Q: Which surface of the target does this antibody Fv cover?

A: Mostly a face of β-strands, mixing hydrophobic and charged side chains, on a DUF2283 domain-containing protein from Methanobacterium. Every structure and binding effect here is inferred by computation, not observed.

Q: Here is the target: MINKKPEKMGMEYDLKNDSLFLYKKDKTNYNESIEIGEDFILDFDENSVPISFEMLDVSKILGVKKFSVKNLKKLSGVIGISKDSIRIKLEFIVPAHREKLKKPVLFEVPNDFNLPNTITNLDLAKA

And the starting design: VH: QVQLQQSGSELVRPGASVKLSCKASGYTFTDFDMHWVKQRPGQGLEWIGTIDPEDGEAYYDEKFKNKATLTVDTSSSTAFMQLSSLTSEDSAVYFCTRYSFLYFDEDDFNYWGQGTLVTVSA VL: QAVVTQESALTTSPGETVTLTCRSSTGAGRGVVAVNWVQEKPDHFFTGLIGDFSYRLPGVPARFSGSLIGHKAALTITGAQTEDESVYFCALYNGFQWVFGGGTKLTVL

Backbone model:
């Protein structure tokens, strides 16, 4: 069992294009990217460790207005790479009409990329 | 070892309220959501709702929003469910079970309380 | 509102492959984020089997597998054992709440 301290991530939301970019705030050496389905791009360093990702069509995937994504209250996630699969689980807390909505998202694809096993926990960094 | 210990059976009158408890041990209480599930005889399982012990926020199935109230006491690692305005339709066994969406290789609904029988009798 | 439907009962024999299905009234496609399978043994002894559609939980025998088949969630037992006789529930997560099925009683003769 791994109960690792989450990586503190920076975030940029492109309102016009409805894309969300999360990145490690520490200096990293980018190496390569993979596309996971049509909605997710995952970036890796030289040691095949996830360092950033971009999620497309975020407001559509969550079923909320772009305003809710822009003003999200919390984002937590985990990226799990195993021999057989890559799973990305994200949990958004967004505002909507005087309440907070919890919106989980799961992306799962086969690991056809020969990526080594890893588990990366992430949270948005506070300002 | 993870254990969820529920309170004992309840025999109650229509219109009354009852408060059930689920005491957790063997793990960090605030790391998992606590879910409540209803099982009537010969019926399947009905999800009632969940509570996040970290902030006390609860979420309910629409059918139970005006029936159940979920709370936690983190100092005692105990979750509670209050059922109000009881009717015969509320007679069932009620279970607590833990879950966390953000963990891999953790026990998804693998640990359940033993159940609390609630009987609503005129 | 959503109703999750499972076979009420299935009968199989030791060594046979059996598939249990789980369907929501709104379909298993968009709006379903995860599917879990839970086993109930006598006296309300519940244990988890499958999470996140197909992830087999630690300690669960390899003969159990989860999948999506034609917009239905499925639990397949390859090479059923007599000890697999129990009630199996599916739970569908729609991103906000879980909806459980009525359970399938599996008999292994």
């Amino acid at each position: 069992m791994i109960n690792k301290k989450p990586e503190k991530m920076g975030m940029e939301y492109d309102l016009k294009n409805d894309s969300l970019f999360l990145y490690k705030k520490d200096k990293t050496n980018y190496n390569e990217s993979i596309e996971i389905g049509e909605d997710f791009i995952l970036d890796f360093d030289e040691n095949s460790v996830p360092i950033s990702f971009e999620m497309l069509d975020v407001s559509k995937i969550l079923g909320v207005k772009k305003f809710s994504v822009k003003n999200l209250k919390k984002l937590s996630g985990v990226i799990g790479i195993s021999k057989d699969s890559i799973r990305i689980k994200l949990e958004f807390i967004v505002p909507a009409h005087r309440e907070k909505l919890k919106k989980p998202v799961l992306f799962e694809v086969p690991n056809d990329f020969n990526l080594p096993n890893t588990i990366t926990n992430l949270d948005l960094a506070k300002a | 070892q993870v254990q969820l210990q529920q309170s004992g059976s309840e025999l109650v009158r229509p219109g009354a309220s009852v408060k059930l408890s689920c005491k957790a041990s063997g793990y960090t209480f605030t790391d998992f959501d606590m879910h409540w599930v209803k099982q009537r005889p010969g019926q399947g399982l009905e999800w009632i709702g969940t509570i996040d012990p970290e902030d006390g926020e609860a979420y309910y199935d629409e059918k139970f929003k005006n029936k159940a109230t979920l709370t936690v006491d983190t100092s005692s690692s105990t979750a509670f469910m209050q059922l109000s305005s009881l009717t015969s339709e509320d007679s069932a066994v009620y279970f607590c079970t833990r879950y966390s969406f953000l963990y891999f290789d953790e026990d998804d609904f693998n640990y359940w309380g033993q159940g609390t029988l609630v009987t609503v009798s005129a | 509102q959503a109703v999750v439907t499972q076979e009420s009962a299935l009968t199989t024999s030791p060594g046979e492959t059996v598939t249990l299905t789980c369907r929501s009234s709104t379909g298993a496609g968009r709006g379903v984020v995860a599917v879990n399978w839970v086993q109930e043994k006598p006296d309300h002894f519940f244990t988890g089997l499958i999470g996140d559609f197909s992830y087999r939980l630690p300690g669960v025998p390899a003969r159990f597998s989860g999948s999506l088949i034609g917009h239905k969630a499925a639990l397949t037992i390859t090479g059923a054992q007599t000890e697999d006789e129990s009630v199996y529930f599916c739970a569908l997560y729609n991103g906000f709440q879980w909806v459980f099925g009525g359970g399938t009683k599996l008999t292994v003769l």

Numbering runs sequentially along each chain; binder residues are marked heavy or light, and the rest are the target's. In CDR-H3, heavy F101 lies against K89 and P104–L106, heavy L102 against S76, G77 and E91, and heavy F104 against V78–G80, R87 and K89. Would ordering heavy F101M/L102F/F104Y give me a better binder?

A: No, a far worse one is predicted. The mutant has no reliable placement on the target, so no single mutation can be blamed.

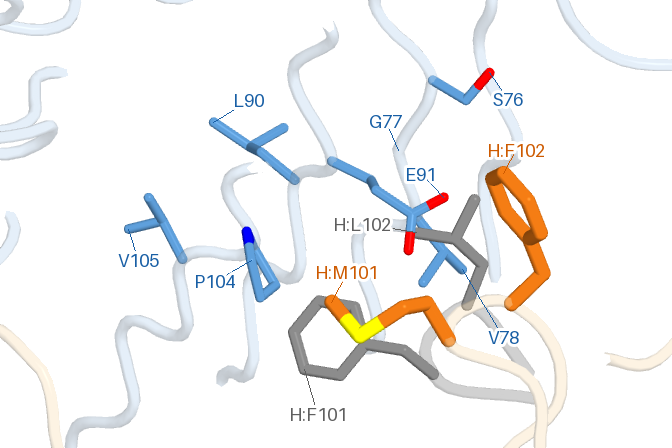
Heavy F101M/L102F overlaid on the earlier pose near S76–V78, L90, E91, P104 and V105, with old side chains gray, new ones orange and target residues blue. These views use one predicted model apiece and draw its polar contacts as dashes; some don't hold up in repeat predictions, and the text doesn't count them.

Q: Heavy D105, in CDR-H3, makes no lasting contact. Would binding be better or worse after heavy D105Y?

A: Neither, it is predicted to be similar. The tyrosine finds no steady partner either, and aspartate stays.

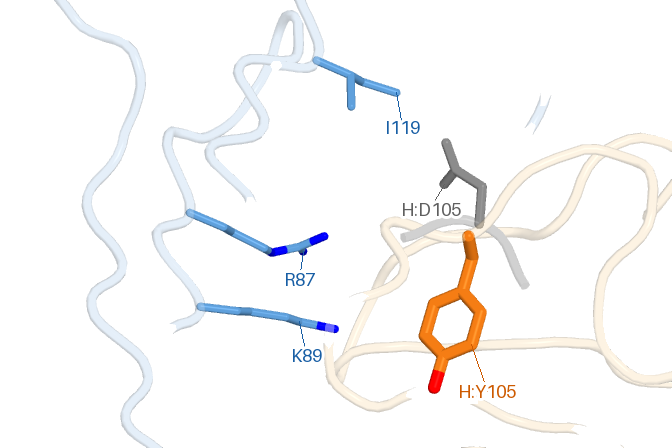
Heavy D105Y with R87, K89 and I119.

Q: Heavy F104 rests on V78–G80, R87 and K89. Does heavy F104M alone make the binder less effective?

A: No, more effective in the model, making this the best design so far. Methionine touches the same residues, while light S54 gains a hydrogen bond to E108. A flexible hydrophobic chain may fit here more easily than a rigid ring.

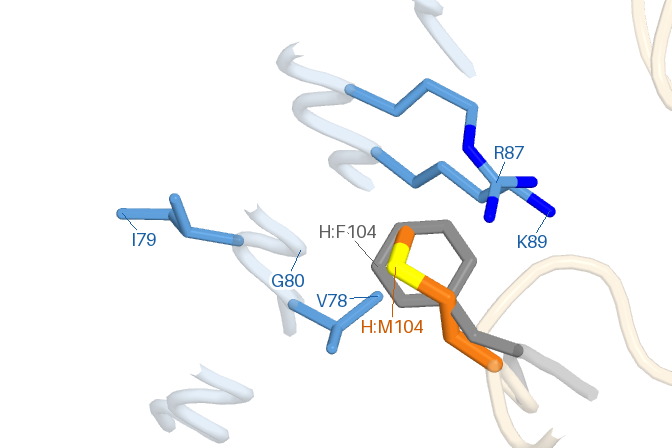
Heavy F104M with V78–G80, R87 and K89.

Q: Light Y93, in CDR-L3, leans on P104. How does light Y93F affect the bound state?

A: Its computed stability is essentially unaltered. The ring still meets P104, suggesting the hydroxyl adds little, though heavy L102 loses touch with L90. Tyrosine stays.

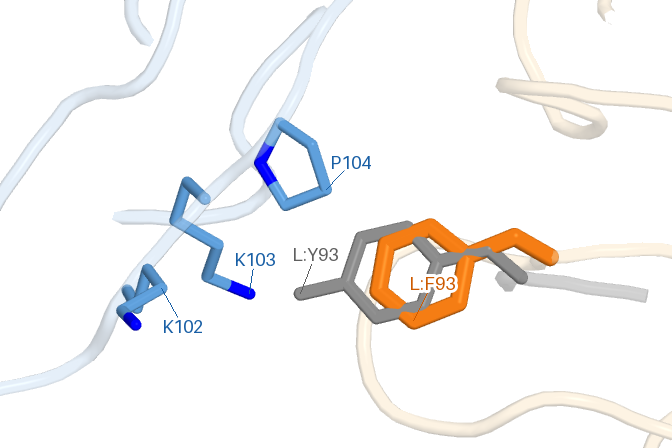
Light Y93F with K102–P104.

Q: Heavy F101 also has a backbone hydrogen bond to K89, besides covering K89 and P104–L106. Would heavy F101Y bind any differently from the best design so far?

A: Yes, far more weakly, by prediction. Tyrosine keeps that bond, reaches L90 and hydrogen-bonds to the V105 backbone, but stops packing against V105 and L106. Light S54 also loses E108. Accommodating the hydroxyl probably spoils a close hydrophobic fit.

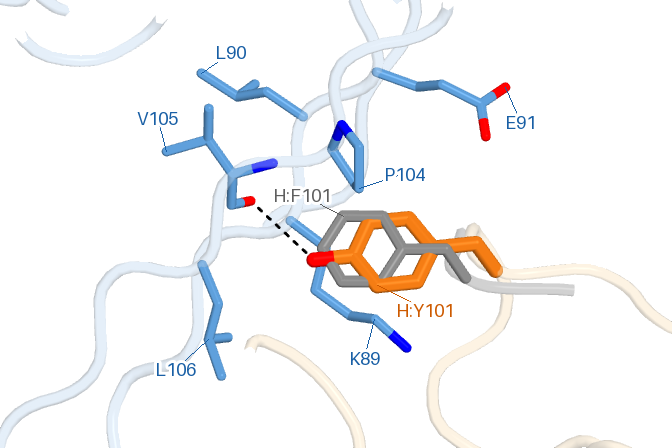
Heavy F101Y with K89–E91 and P104–L106.

Q: Light A34, in CDR-L1, has no steady partner. Would light A34I give me a better binder?

A: Yes, a better one is expected, and it becomes the best design so far. Isoleucine reaches P104–L106, plausibly filling hydrophobic space that alanine leaves empty. Light R30 also gains salt bridges to D39 and D57, although light V33 loses V105, heavy M104 loses G80, the light S54 bond goes, and heavy D33 nears the like-charged E91.

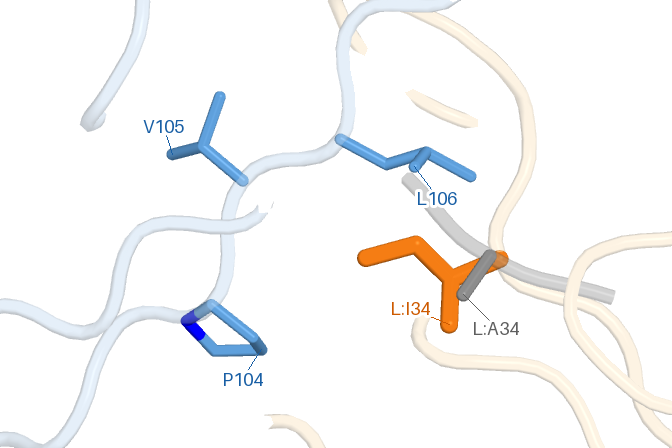
Light A34I with P104–L106.

Q: Heavy E57, in CDR-H2, only grazes K100. Is binding better or worse after heavy E57D?

A: About the same in the model, so it is not adopted here. Aspartate forms a salt bridge with K100, but competition from water may limit its value, and heavy Y103 and light R30 lose contact with N3 and I61 respectively.

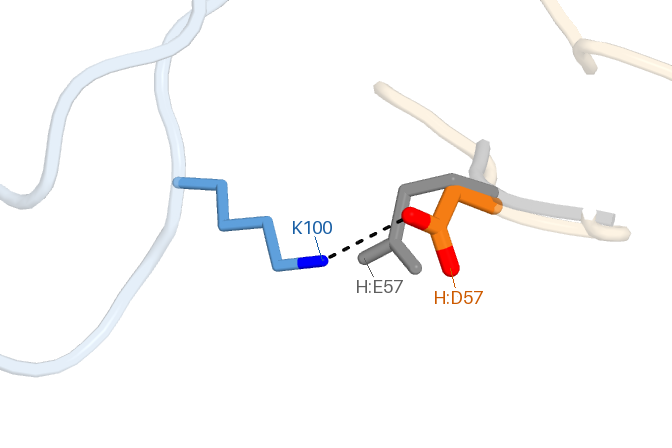
Heavy E57D with K100.

Q: Heavy S100, in CDR-H3, has no stable contact, while light Y55, in CDR-L2, rests on R87 and hydrogen-bonds to S85 and E108. Does the combination heavy E57D/heavy S100N/light Y55H make the binder less effective?

A: No, it is predicted to be more effective, and all three enter the best design so far. Heavy D57 pairs with K100, heavy N100 has no steady partner, and light H55 keeps R87 and E108 but drops S85. Since heavy E57D alone changes little, the others probably matter, but the contacts don't show how.

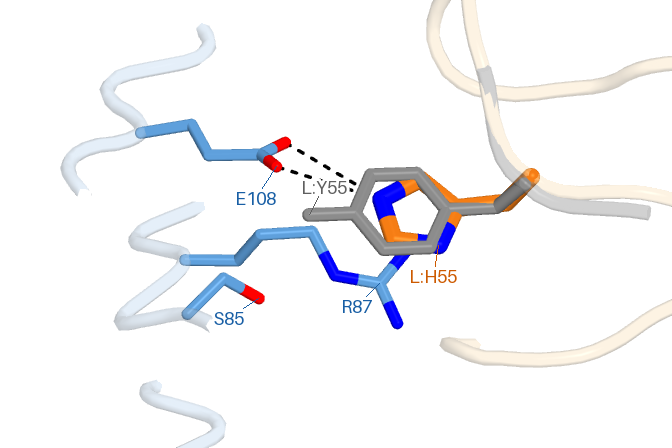
Light Y55H with S85, R87 and E108.

Q: Heavy Y103 touches M1 and bonds through its backbone to K89. In CDR-L2, light D52 forms salt bridges with R87 and K89 and touches L106, while light S54 brushes E108. What does heavy Y103M/light D52W/light S54K do to the bound state?

A: The model has it destabilised. Heavy M103 keeps the backbone bond but loses M1, and light K54 finds no partner. Light W52 lies against R87, L106 and E108 without salt bridges. Heavy D107 picks up K89, but the heavy D52–K102 and heavy D105–R87 pairs break. Lost charge pairing may contribute, though no mutation is isolated.

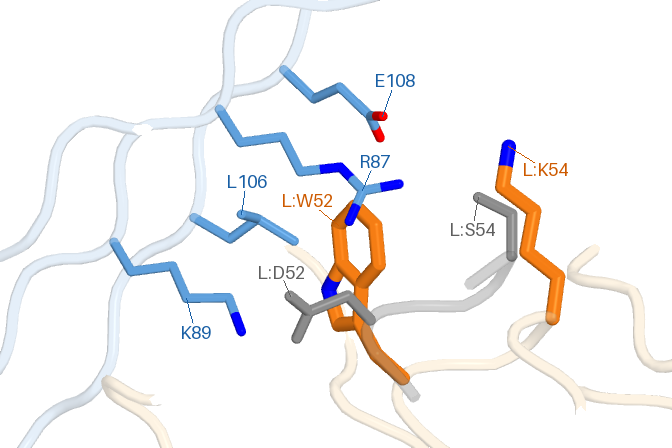
Light D52W/S54K with R87, K89, L106 and E108.

Q: Back to heavy F101, on K89 and P104–L106: would heavy F101A bind any differently?

A: Yes, far more weakly, the prediction says. Only the backbone bond to K89 survives. Together with the tyrosine mutant, this suggests the site needs a ring's bulk without a polar tip.

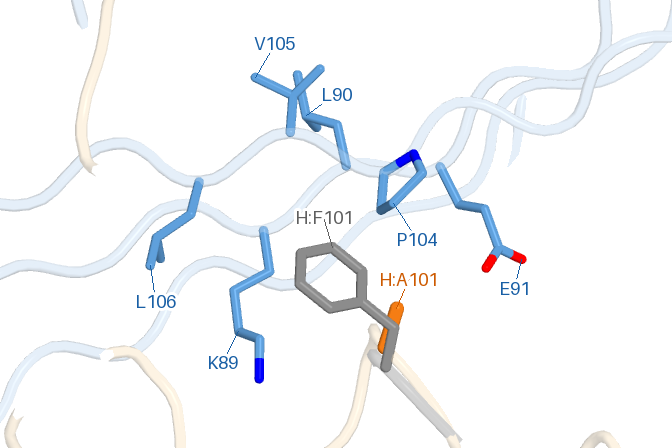
Heavy F101A with K89–E91 and P104–L106.

Q: Heavy L102 now covers S76, G77 and K89–E91, heavy M104 covers V78, R87 and K89, and light D52 pairs with R87 and K89. Would heavy L102V/heavy M104F/light D52G give me a better binder?

A: No, a worse one is expected. Valine reaches only G77, phenylalanine shifts to I119, and glycine scarcely meets L106. With both packing and salt bridges lost, the cost may be shared.

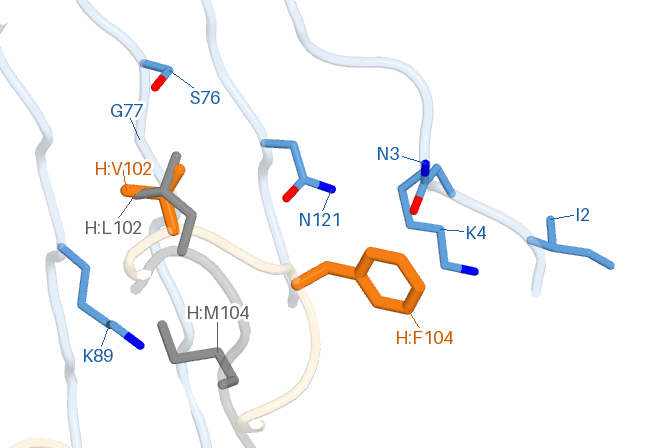
Heavy L102V/M104F with I2–K4, S76, G77, K89 and N121.

Q: Heavy D33, in CDR-H1, pairs with K102 but sits near E91. Heavy E106, in CDR-H3, touches M1 and hydrogen-bonds to its backbone, and light D52 holds R87, K89 and L106. Better or worse after heavy D33A/heavy E106W/light D52E?

A: Far worse, by prediction. Alanine gives up K102, and tryptophan leaves M1 for R87. Glutamate keeps its salt bridges but loses L106, as does light V32, backbone bond included. Any relief of repulsion from E91 seems outweighed, though the mutations cannot be separated.

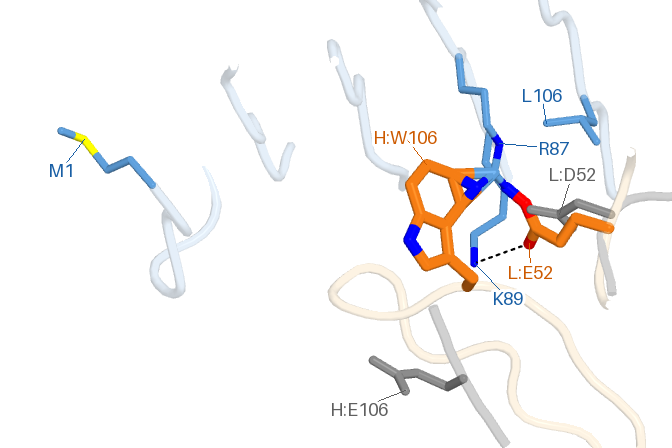
Heavy E106W/light D52E with M1, R87, K89 and L106.

Q: With heavy M104 on V78, R87 and K89, does heavy M104W make the binder less effective?

A: Yes, less effective in the model. Tryptophan adds G80 and I119, and light S54 bonds to R87, but heavy D105 loses R87, and light H55 loses R87 and E108. The bulky ring probably disturbs the arrangement around that arginine.

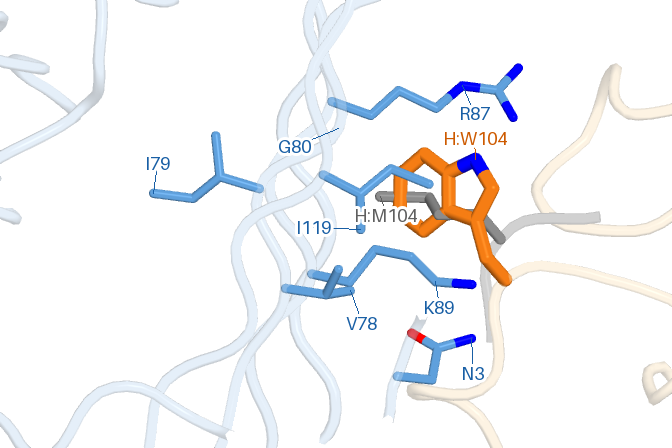
Heavy M104W with N3, V78–G80, R87, K89 and I119.

Q: Light I34 sits on P104–L106. How does the reversion light I34A affect the bound state?

A: It is predicted to be destabilised. Alanine no longer reaches the patch, the backbone bond to L106 passes from light V32 to light G31, and heavy D52 loses K102. This supports the idea that isoleucine fills useful space.

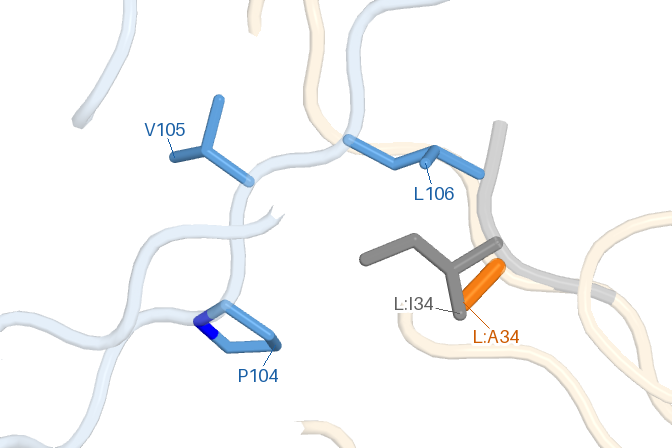
Light I34A with P104–L106.

Q: Heavy Y103 meets M1 and K89, heavy M104 meets V78, R87 and K89, and light I34 meets P104–L106. Would heavy Y103F/heavy M104D/light I34T bind any differently?

A: Yes, more weakly, as computed. Phenylalanine keeps M1 but not the K89 backbone bond, and threonine only skims L106. Aspartate pairs with R87 and K89, yet leaves V78, while heavy D105 loses R87. The new charge pairs apparently cannot make up for the combined losses.

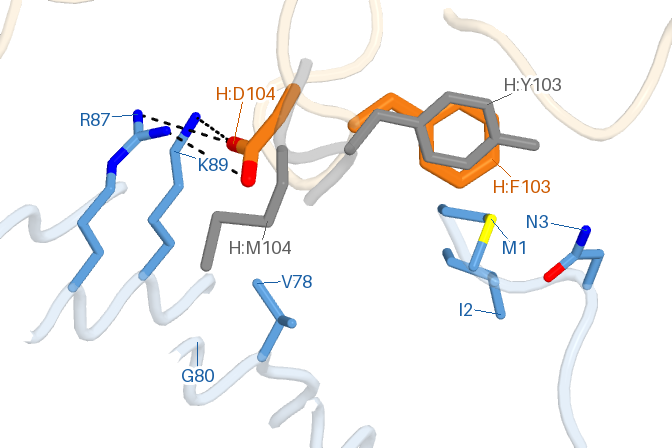
Heavy Y103F/M104D with M1–N3, V78, G80, R87 and K89.

Q: Light Y93 still leans on P104. Would light Y93H give me a better binder?

A: No, a roughly equivalent one is predicted, and tyrosine stays. Histidine also rests on P104, so any of the rings tried seems to serve.

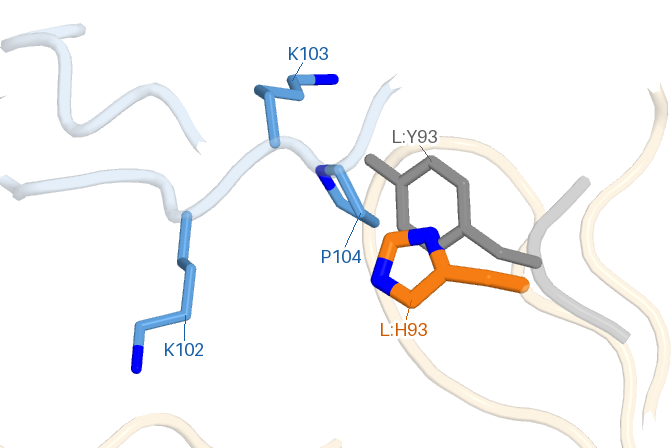
Light Y93H with K102–P104.

Q: Which design is best overall?

A: The one carrying heavy E57D/S100N/F104M and light A34I/Y55H. It is predicted to bind far better than the start, with a confidently modelled interface.

Its sequence: VH: QVQLQQSGSELVRPGASVKLSCKASGYTFTDFDMHWVKQRPGQGLEWIGTIDPEDGDAYYDEKFKNKATLTVDTSSSTAFMQLSSLTSEDSAVYFCTRYNFLYMDEDDFNYWGQGTLVTVSA VL: QAVVTQESALTTSPGETVTLTCRSSTGAGRGVVIVNWVQEKPDHFFTGLIGDFSHRLPGVPARFSGSLIGHKAALTITGAQTEDESVYFCALYNGFQWVFGGGTKLTVL

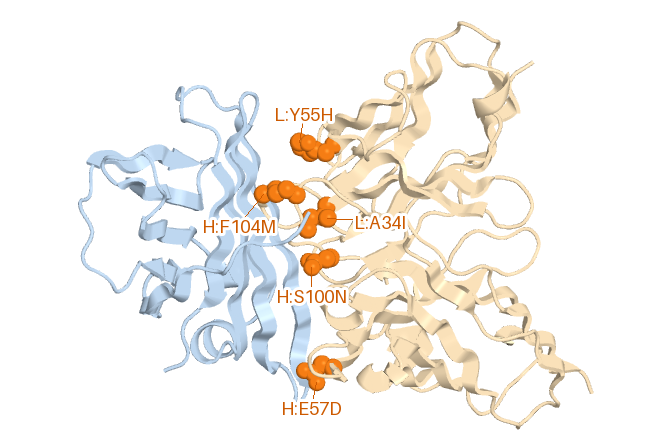
The final complex, with the target pale blue, the binder pale orange and side chains that differ from the start as orange spheres.

Q: What does this target want from a binder?

A: The predictions favor close hydrophobic cover of P104–L106, from phenylalanine at heavy 101 and isoleucine at light 34, with an aromatic ring at light 93 beside P104. Over V78, R87 and K89, they favor flexible methionine at heavy 104.

The favored design also keeps heavy L102 across S76, G77 and K89–E91, and sets acids against the basic residues: light D52 and heavy D105 around R87 and K89, and heavy D33, D52 and D57 around K102 and K100. Evidence for these is less direct, and heavy N100 and light H55 are supported only together with heavy D57.

The predictions argue against shrinking heavy 101 or giving it a hydroxyl, shrinking light 34, and putting large rings at heavy 104. An extra hydrogen bond, salt bridge or contact does not by itself improve predicted binding.